# Mutational analysis of a minibinder against HPr

A histidine that carries a phosphoryl group between proteins is the hallmark of the HPr family, and it lay within the site examined here. The target was an HPr family phosphocarrier protein from Eubacteriales, and the binder was a 90-residue minibinder. All structures and binding outcomes were computed, and none was measured.

Target sequence: MKDFEYTVQDQLGIHARPAGQIAKLAKAHPDCEISFAKIGGSKTANAARVMALMSLGAKPGDVLHITVEGANEESVTTAMQELLNNEKL

Starting binder sequence: QYFYAPPYETKDANIFAFVLRVGDTYYLIVMRNGIPTLILKSKIGEEAIKALEEILKEHPDAEPVFEAEVDEEEAREAVEEAERRARARQ

Structure prediction before any mutation:
């Protein structure tokens, strides 16, 4: 298992467009289970699920705890970090 | 893909509107700040699309979100939640 923290940058939080981008990456790697959670929150979202991501209620400045578990988890973790940072999600 | 037409989101992201097809039934759902409301349930897809168009007239800034895709399990869960909330409001 690999994990990292990410601070939400998008002023609208994880809304439909970024949720769609995250879910697309997660679905491209069915050999990994990827989860998003707000630090301090009680919900965990499967990153392949657009509506679950949106329901986290993430706001700019919230810190997310992201976990990746499965085959190729190192490379999938890097790809997720790059997506989040490059798109400023 | 279980969105029957592209889903739509307002610029402030407070409204996310979509039609799902699950089985032979079409469900127009509007999520307002993450809370789903079942607007229309119909066996006729065109009825659901026309109802979506009426909602979009109320939200001229809404744009299609082609990045958002759902599979069957997610669609069924969304319908179940929207129907559950509709029954609780009776």

In the starting model, binder loops met target His15, Ala16 and Arg17, the first two strands covered target Met51, and the second helix ran beside target Arg49. Each design was made from, and compared with, the working design, meaning the best so far. Mutations were carried forward only where stated.

## 1. p.Glu9Ile

Due to p.Glu9Ile, the predicted interaction was severely undermined. The binder's loop glutamate had hydrogen-bonded to target His15 and the backbone of Ala16. Isoleucine still lay against both, but its hydrocarbon side chain could form neither bond, suggesting that packing alone was insufficient here.

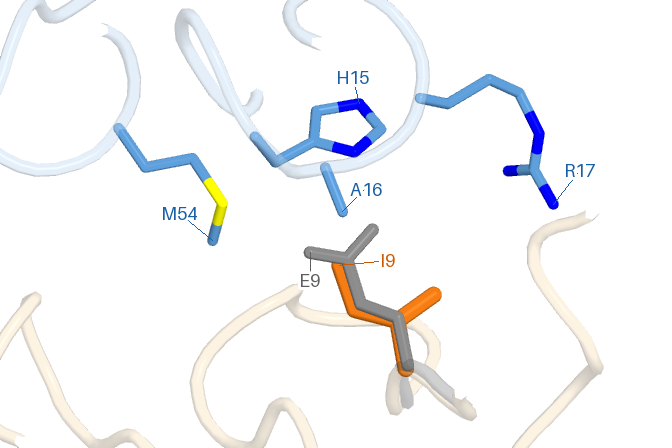
The p.Glu9Ile site, with the old side chain in gray, the new one in orange, and target His15, Ala16, Arg17 and Met54 in blue. In every panel, a dashed line is a polar contact in that particular model; only those that persist from model to model count as bonds in the text.

## 2. p.Glu74Arg

The p.Glu74Arg mutation amounted to a major downgrade to predicted binding. From the binder's second helix, Glu74 had rested on target Arg49 and hydrogen-bonded to the backbone of Val50 and Met51. The variant could not be placed reliably. Arginine probably suited neither those backbone groups nor the neighboring positive charge.

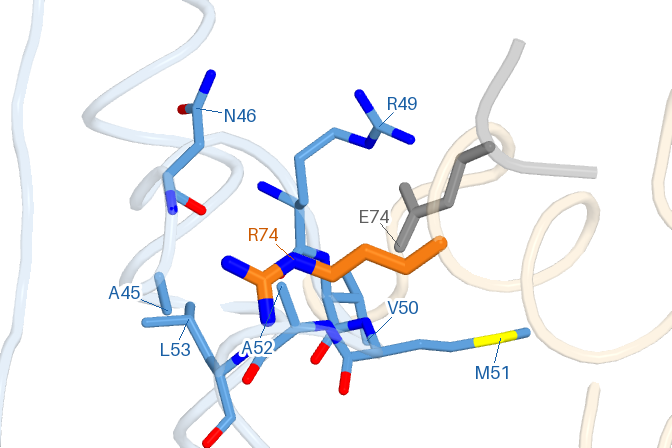
The p.Glu74Arg variant overlaid on the earlier pose, near target Arg49, Val50 and Met51.

## 3. p.Lys11Arg/p.Glu77Ile

The pair p.Lys11Arg/p.Glu77Ile was roughly neutral for predicted binding. Binder loop residue 11 only grazed target Leu12 in either form. Helix residue 77 lost its salt bridge to target Arg49, while binder Gly34 gained a backbone hydrogen bond to target Ser55. The bridge was perhaps dispensable, or its loss was offset.

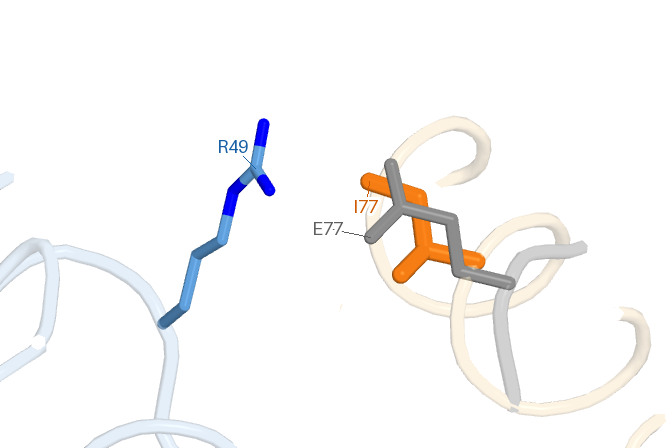
The p.Glu77Ile site beside target Arg49.

## 4. p.Glu67Pro

With p.Glu67Pro, the modeled interaction was greatly weakened. This loop glutamate had formed a salt bridge with target Arg17 and lain against Arg17 and Gly20. Proline met target Val50 instead, and binder Val65 also parted from Arg17. Both the missing charge and a constrained backbone may have contributed.

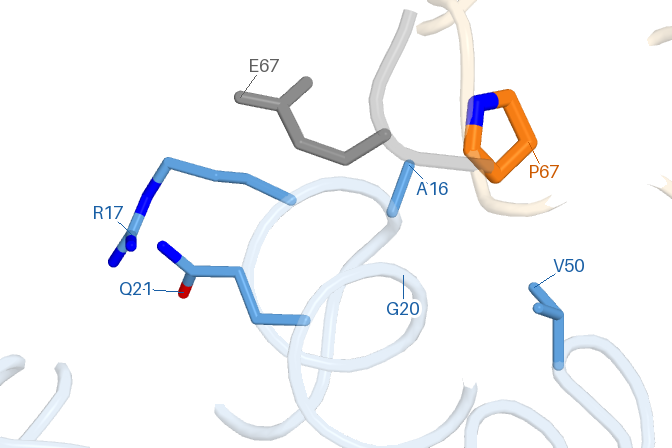
The p.Glu67Pro site with target Arg17, Gly20 and Val50.

## 5. p.Val65Phe

The p.Val65Phe mutation represented a steep downgrade to expected binding. The loop valine had fitted against target Ala16 and Arg17. No dependable arrangement emerged for the variant, possibly because the aromatic ring needed more room than this surface offered.

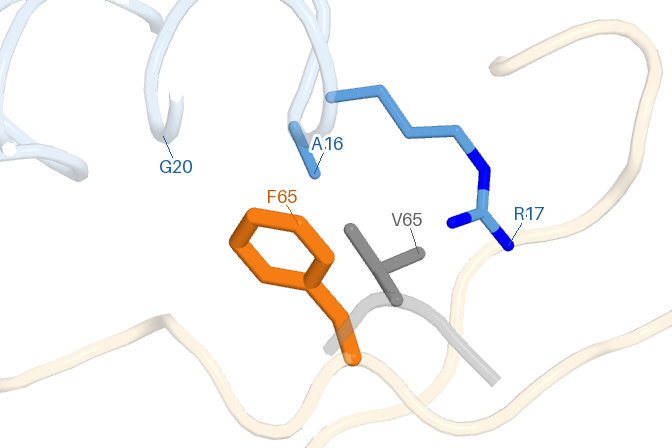
The p.Val65Phe site with target Ala16, Arg17 and Gly20.

## 6. p.Asp12Tyr

The p.Asp12Tyr mutation was highly unfavorable for predicted binding. The loop aspartate had only brushed target Leu12, and the variant's placement was uncertain, so contacts did not explain the loss. Aspartate may have supported the loop's shape.

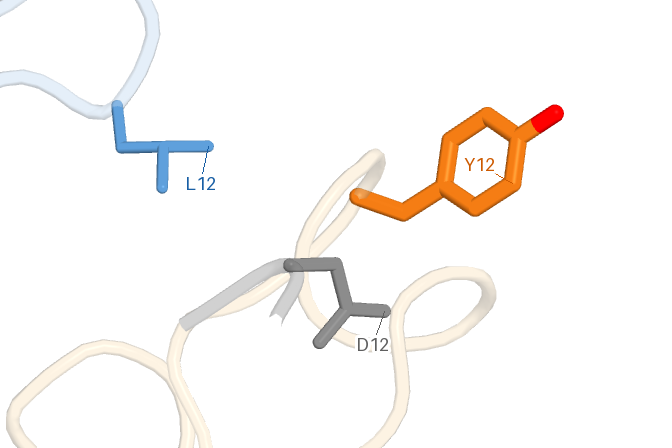
The p.Asp12Tyr variant overlaid on the earlier pose, beside target Leu12.

## 7. p.Gly23Asn/p.Leu40Tyr

Due to p.Gly23Asn/p.Leu40Tyr, the predicted interaction was reinforced, and both mutations entered the working design. Neither binder position, 23 in a loop or 40 in the third strand, touched the target consistently before or after. Binder Glu67 gained contact with target Gln21. The benefit was presumably indirect and could not be assigned to either mutation.

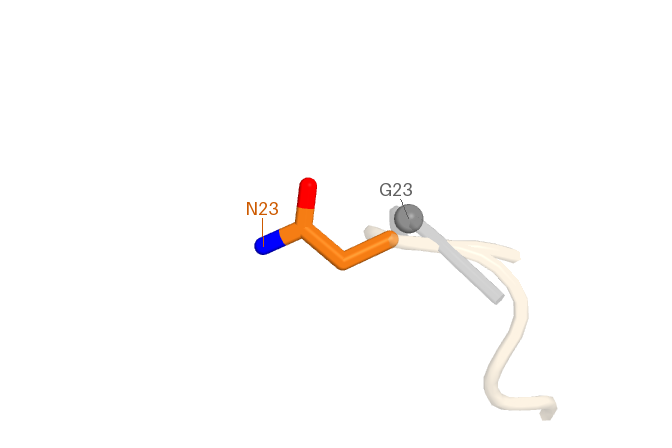
The p.Gly23Asn site, with no target residue near enough to draw.

## 8. p.Glu74Asp

The p.Glu74Asp mutation counted as a downgrade to computed binding. Aspartate stayed against target Arg49 but lost the salt bridge that glutamate made there in the working design, along with the hydrogen bonds to the Val50 and Met51 backbone. Contacts with target Gly20, Gln21 and Lys27 also lapsed. As the charge was unchanged, reach appeared to matter.

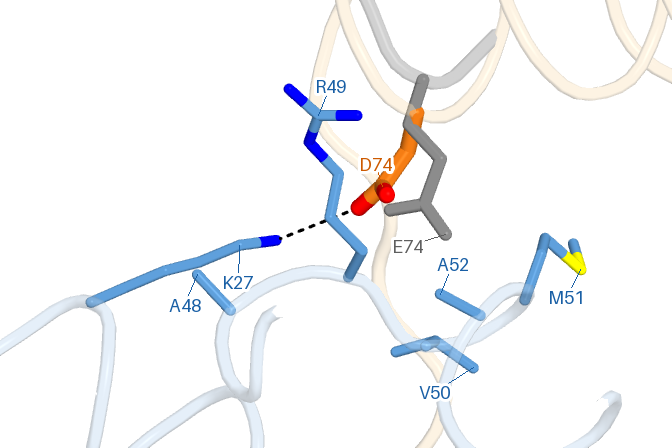
The p.Glu74Asp site with target Arg49, Val50 and Met51.

## 9. p.Asp71Pro/p.Ala78Arg

The pair p.Asp71Pro/p.Ala78Arg was strongly unfavorable for predicted binding. Binder Asp71, in a loop, had scarcely reached target Lys27, whereas helical Ala78 had sat against target Met51. The variant yielded no trustworthy complex. Crowding by arginine or loop distortion by proline could have been responsible.

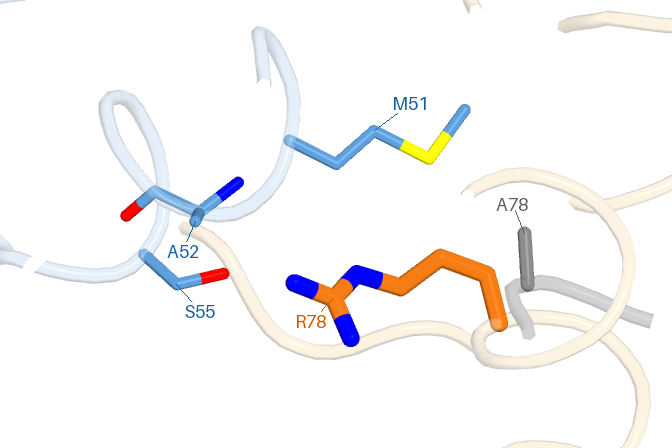
The p.Ala78Arg site with target Met51, Ala52 and Ser55.

## 10. p.Phe18Met/p.Ala78Ser

Owing to p.Phe18Met/p.Ala78Ser, the modeled interaction was undermined. Methionine in the binder's first strand preserved contact with target Met51, which binder Phe16 now also reached, but Ser78 hardly met it. A polar serine or a flexible methionine may have suited this hydrophobic patch less well, and their effects were not separated.

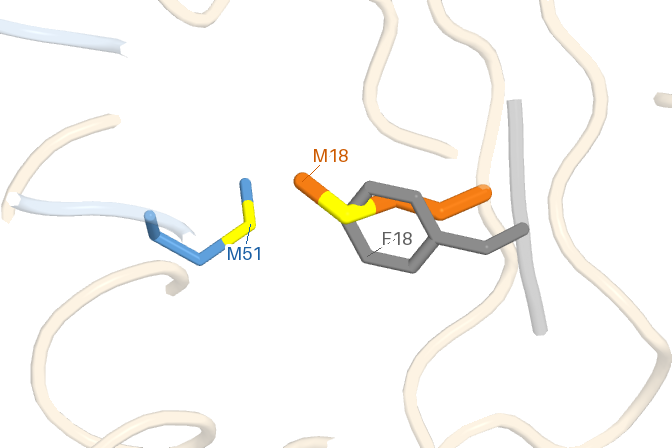
The p.Phe18Met site beside target Met51.

## 11. p.Glu73Asp

The p.Glu73Asp mutation could be regarded as neutral for predicted binding. Shortening this helix side chain reduced a salt bridge with target Arg49 to a glancing contact. Binder Glu74 and Glu77 remained nearby and perhaps supplied enough complementary charge.

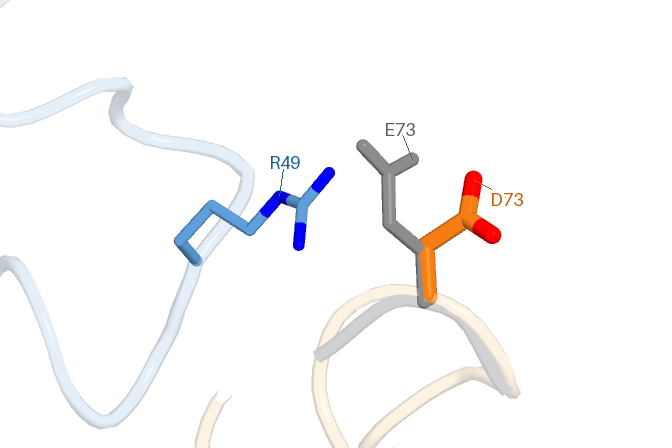
The p.Glu73Asp site beside target Arg49.

## 12. p.Ala68Leu

The p.Ala68Leu mutation was unfavorable for expected binding. The loop alanine had lightly touched target Ala16, Gly20 and Val50. Leucine settled against Val50, but binder Val65 and Glu67 lost their packing against target Arg17, and Glu67 also left Gly20. The added bulk seemingly displaced its neighbors.

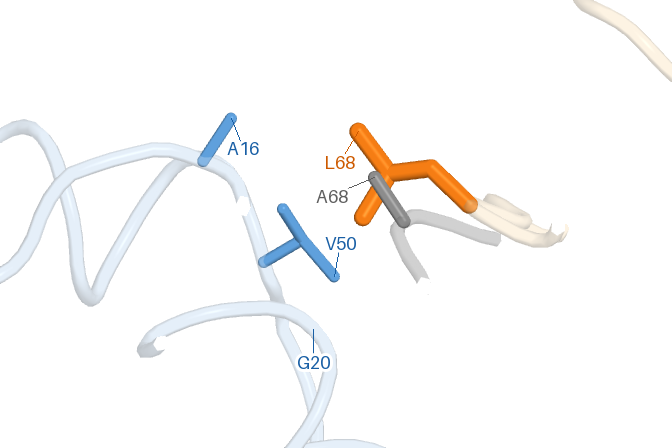
The p.Ala68Leu site among target Ala16, Gly20 and Val50.

## 13. p.Glu9Ala

Due to p.Glu9Ala, the predicted interaction was weakened. Alanine retained neither the hydrogen bonds nor the packing with target His15 and Ala16. Both a small and a larger nonpolar replacement had now fared poorly, pointing to a need for the carboxylate.

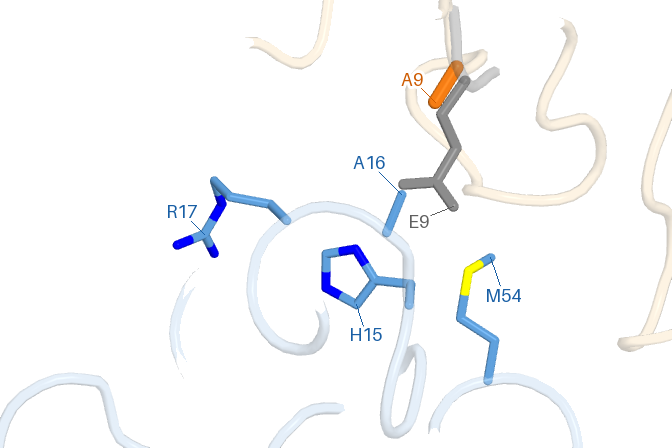
The p.Glu9Ala site with target His15, Ala16, Arg17 and Met54.

## 14. p.Phe18Ile

The p.Phe18Ile mutation was an upgrade to predicted binding and joined the working design. Like phenylalanine, isoleucine lay against target Met51. Binder Val70 gained contact with Met51 and binder Glu74 with target Val50, while binder Phe3 and Glu67 left target Met51 and Gln21, respectively. A smaller, β-branched residue, well suited to strands, may have let the surfaces settle closer.

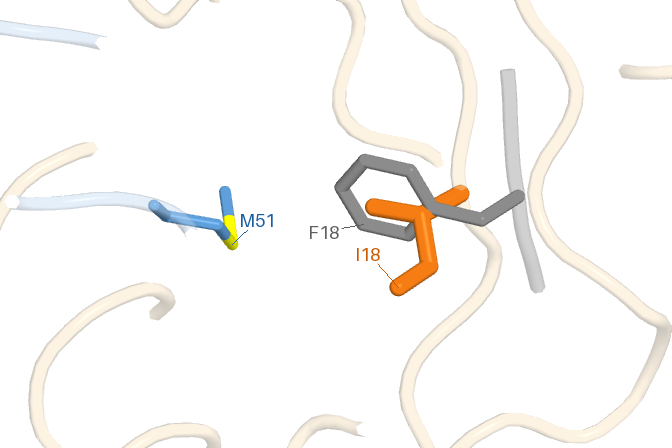
The p.Phe18Ile site beside target Met51.

## 15. p.Lys11Trp

The p.Lys11Trp mutation was very unfavorable for modeled binding. Lysine had merely skimmed target Leu12, whereas tryptophan made a backbone hydrogen bond to target Lys59, and the binder shifted. New packing at target Val50 and Met51 apparently failed to compensate as binder Glu9 lost its hold on target Ala16 and binder Ala13 left Leu12.

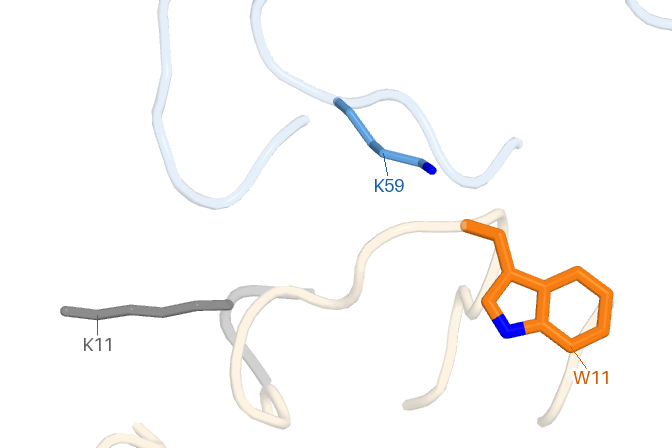
The p.Lys11Trp site near target Lys59, with the old binder overlaid on the new pose.

## 16. p.Glu69Leu

After p.Glu69Leu, the predicted interaction was essentially undisturbed. This binder loop position hydrogen-bonded to target Lys27 through its backbone both before and after, which probably explained why the acidic side chain was expendable.

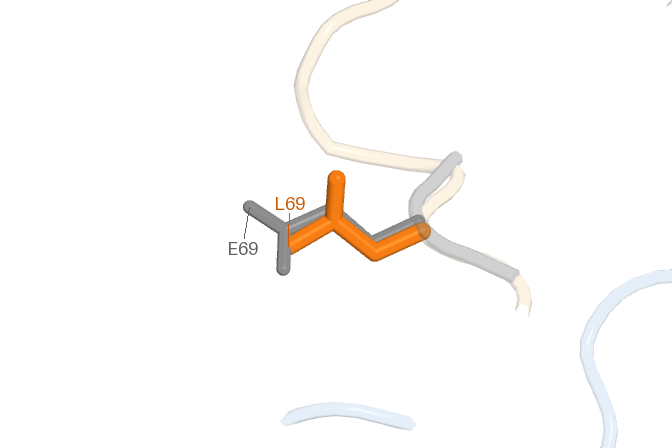
The p.Glu69Leu site, with no target residue close enough to show.

## 17. p.Glu69Ala

The p.Glu69Ala mutation amounted to an upgrade to computed binding and was kept. Alanine gave up the backbone bond to target Lys27 and only grazed Val50, and binder Val70 left target Met51. However, binder Ala68 now rested on target Ala16, and binder Glu77 on target Arg49. Since leucine had been neutral, small size seemed a likelier cause than charge removal.

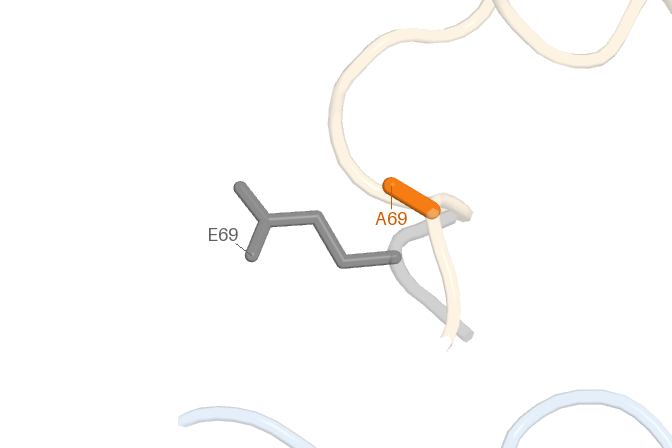
The p.Glu69Ala site, with no target residue within drawing range.

## 18. p.Ala68Val

The p.Ala68Val mutation was sharply unfavorable for predicted binding. Valine kept contact with target Ala16 and added Val50, and binder Ala69 regained the backbone bond to target Lys27. Yet binder Asp71 lost a salt bridge to Lys27, and the second helix lost packing against target Arg49 and Val50. As with leucine, local gains appeared to disturb the wider fit.

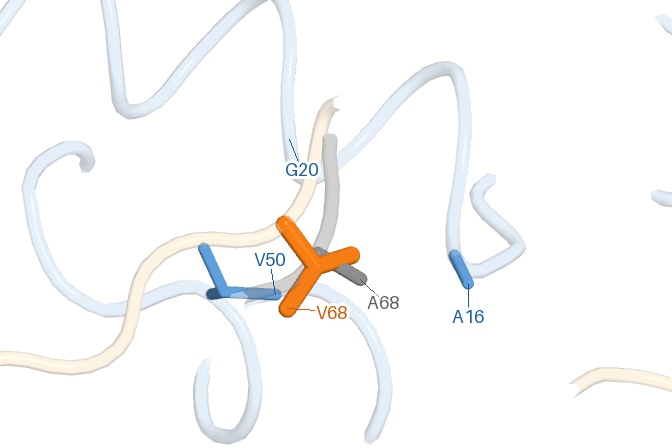
The p.Ala68Val site among target Ala16, Gly20 and Val50.

## The final design and the target's preferences

Design 17 was the best overall. It carried p.Phe18Ile/p.Gly23Asn/p.Leu40Tyr/p.Glu69Ala, had a confidently modeled interface, and was predicted to bind far better than the starting binder.

Final binder sequence: QYFYAPPYETKDANIFAIVLRVNDTYYLIVMRNGIPTLIYKSKIGEEAIKALEEILKEHPDAEPVFEAAVDEEEAREAVEEAERRARARQ

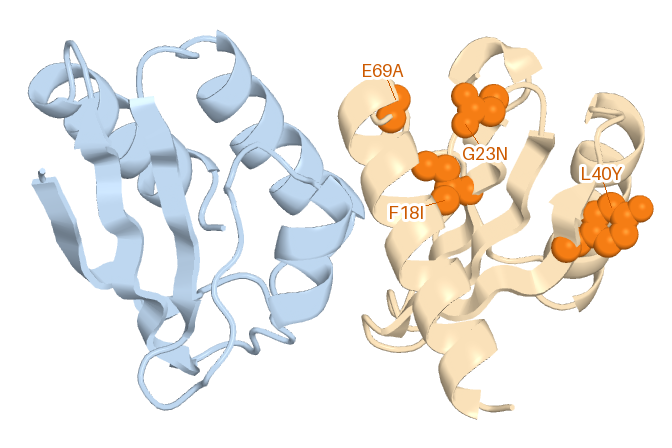
The final complex, with the target in pale blue, the binder in pale orange and the mutated side chains as orange spheres.

The predictions favored a hydrophobic center flanked by precisely placed acids. Binder Ile18, Met31 and Ala78 surrounded target Met51, while binder Phe16 covered target Ala16 and Met54. Glutamate was preferred at binder position 9, for target His15 and the Ala16 backbone, and at 74, where its length reached the target backbone at Val50 and Met51. The salt bridges from binder positions 73 and 77 to target Arg49 appeared individually less important.

Elsewhere, the predictions favored compact binder side chains: isoleucine at 18, valine at 65 and alanine at 68 and 69. Asn23 and Tyr40 were favored as a pair, without steady target contact. The changes to avoid were bulky aromatics at loop positions 11, 12 and 65, proline in place of Glu67, enlargement of Ala68, and replacement of Glu9 or Glu74. Alanine also seemed the safer choice at 78, although it was never mutated alone.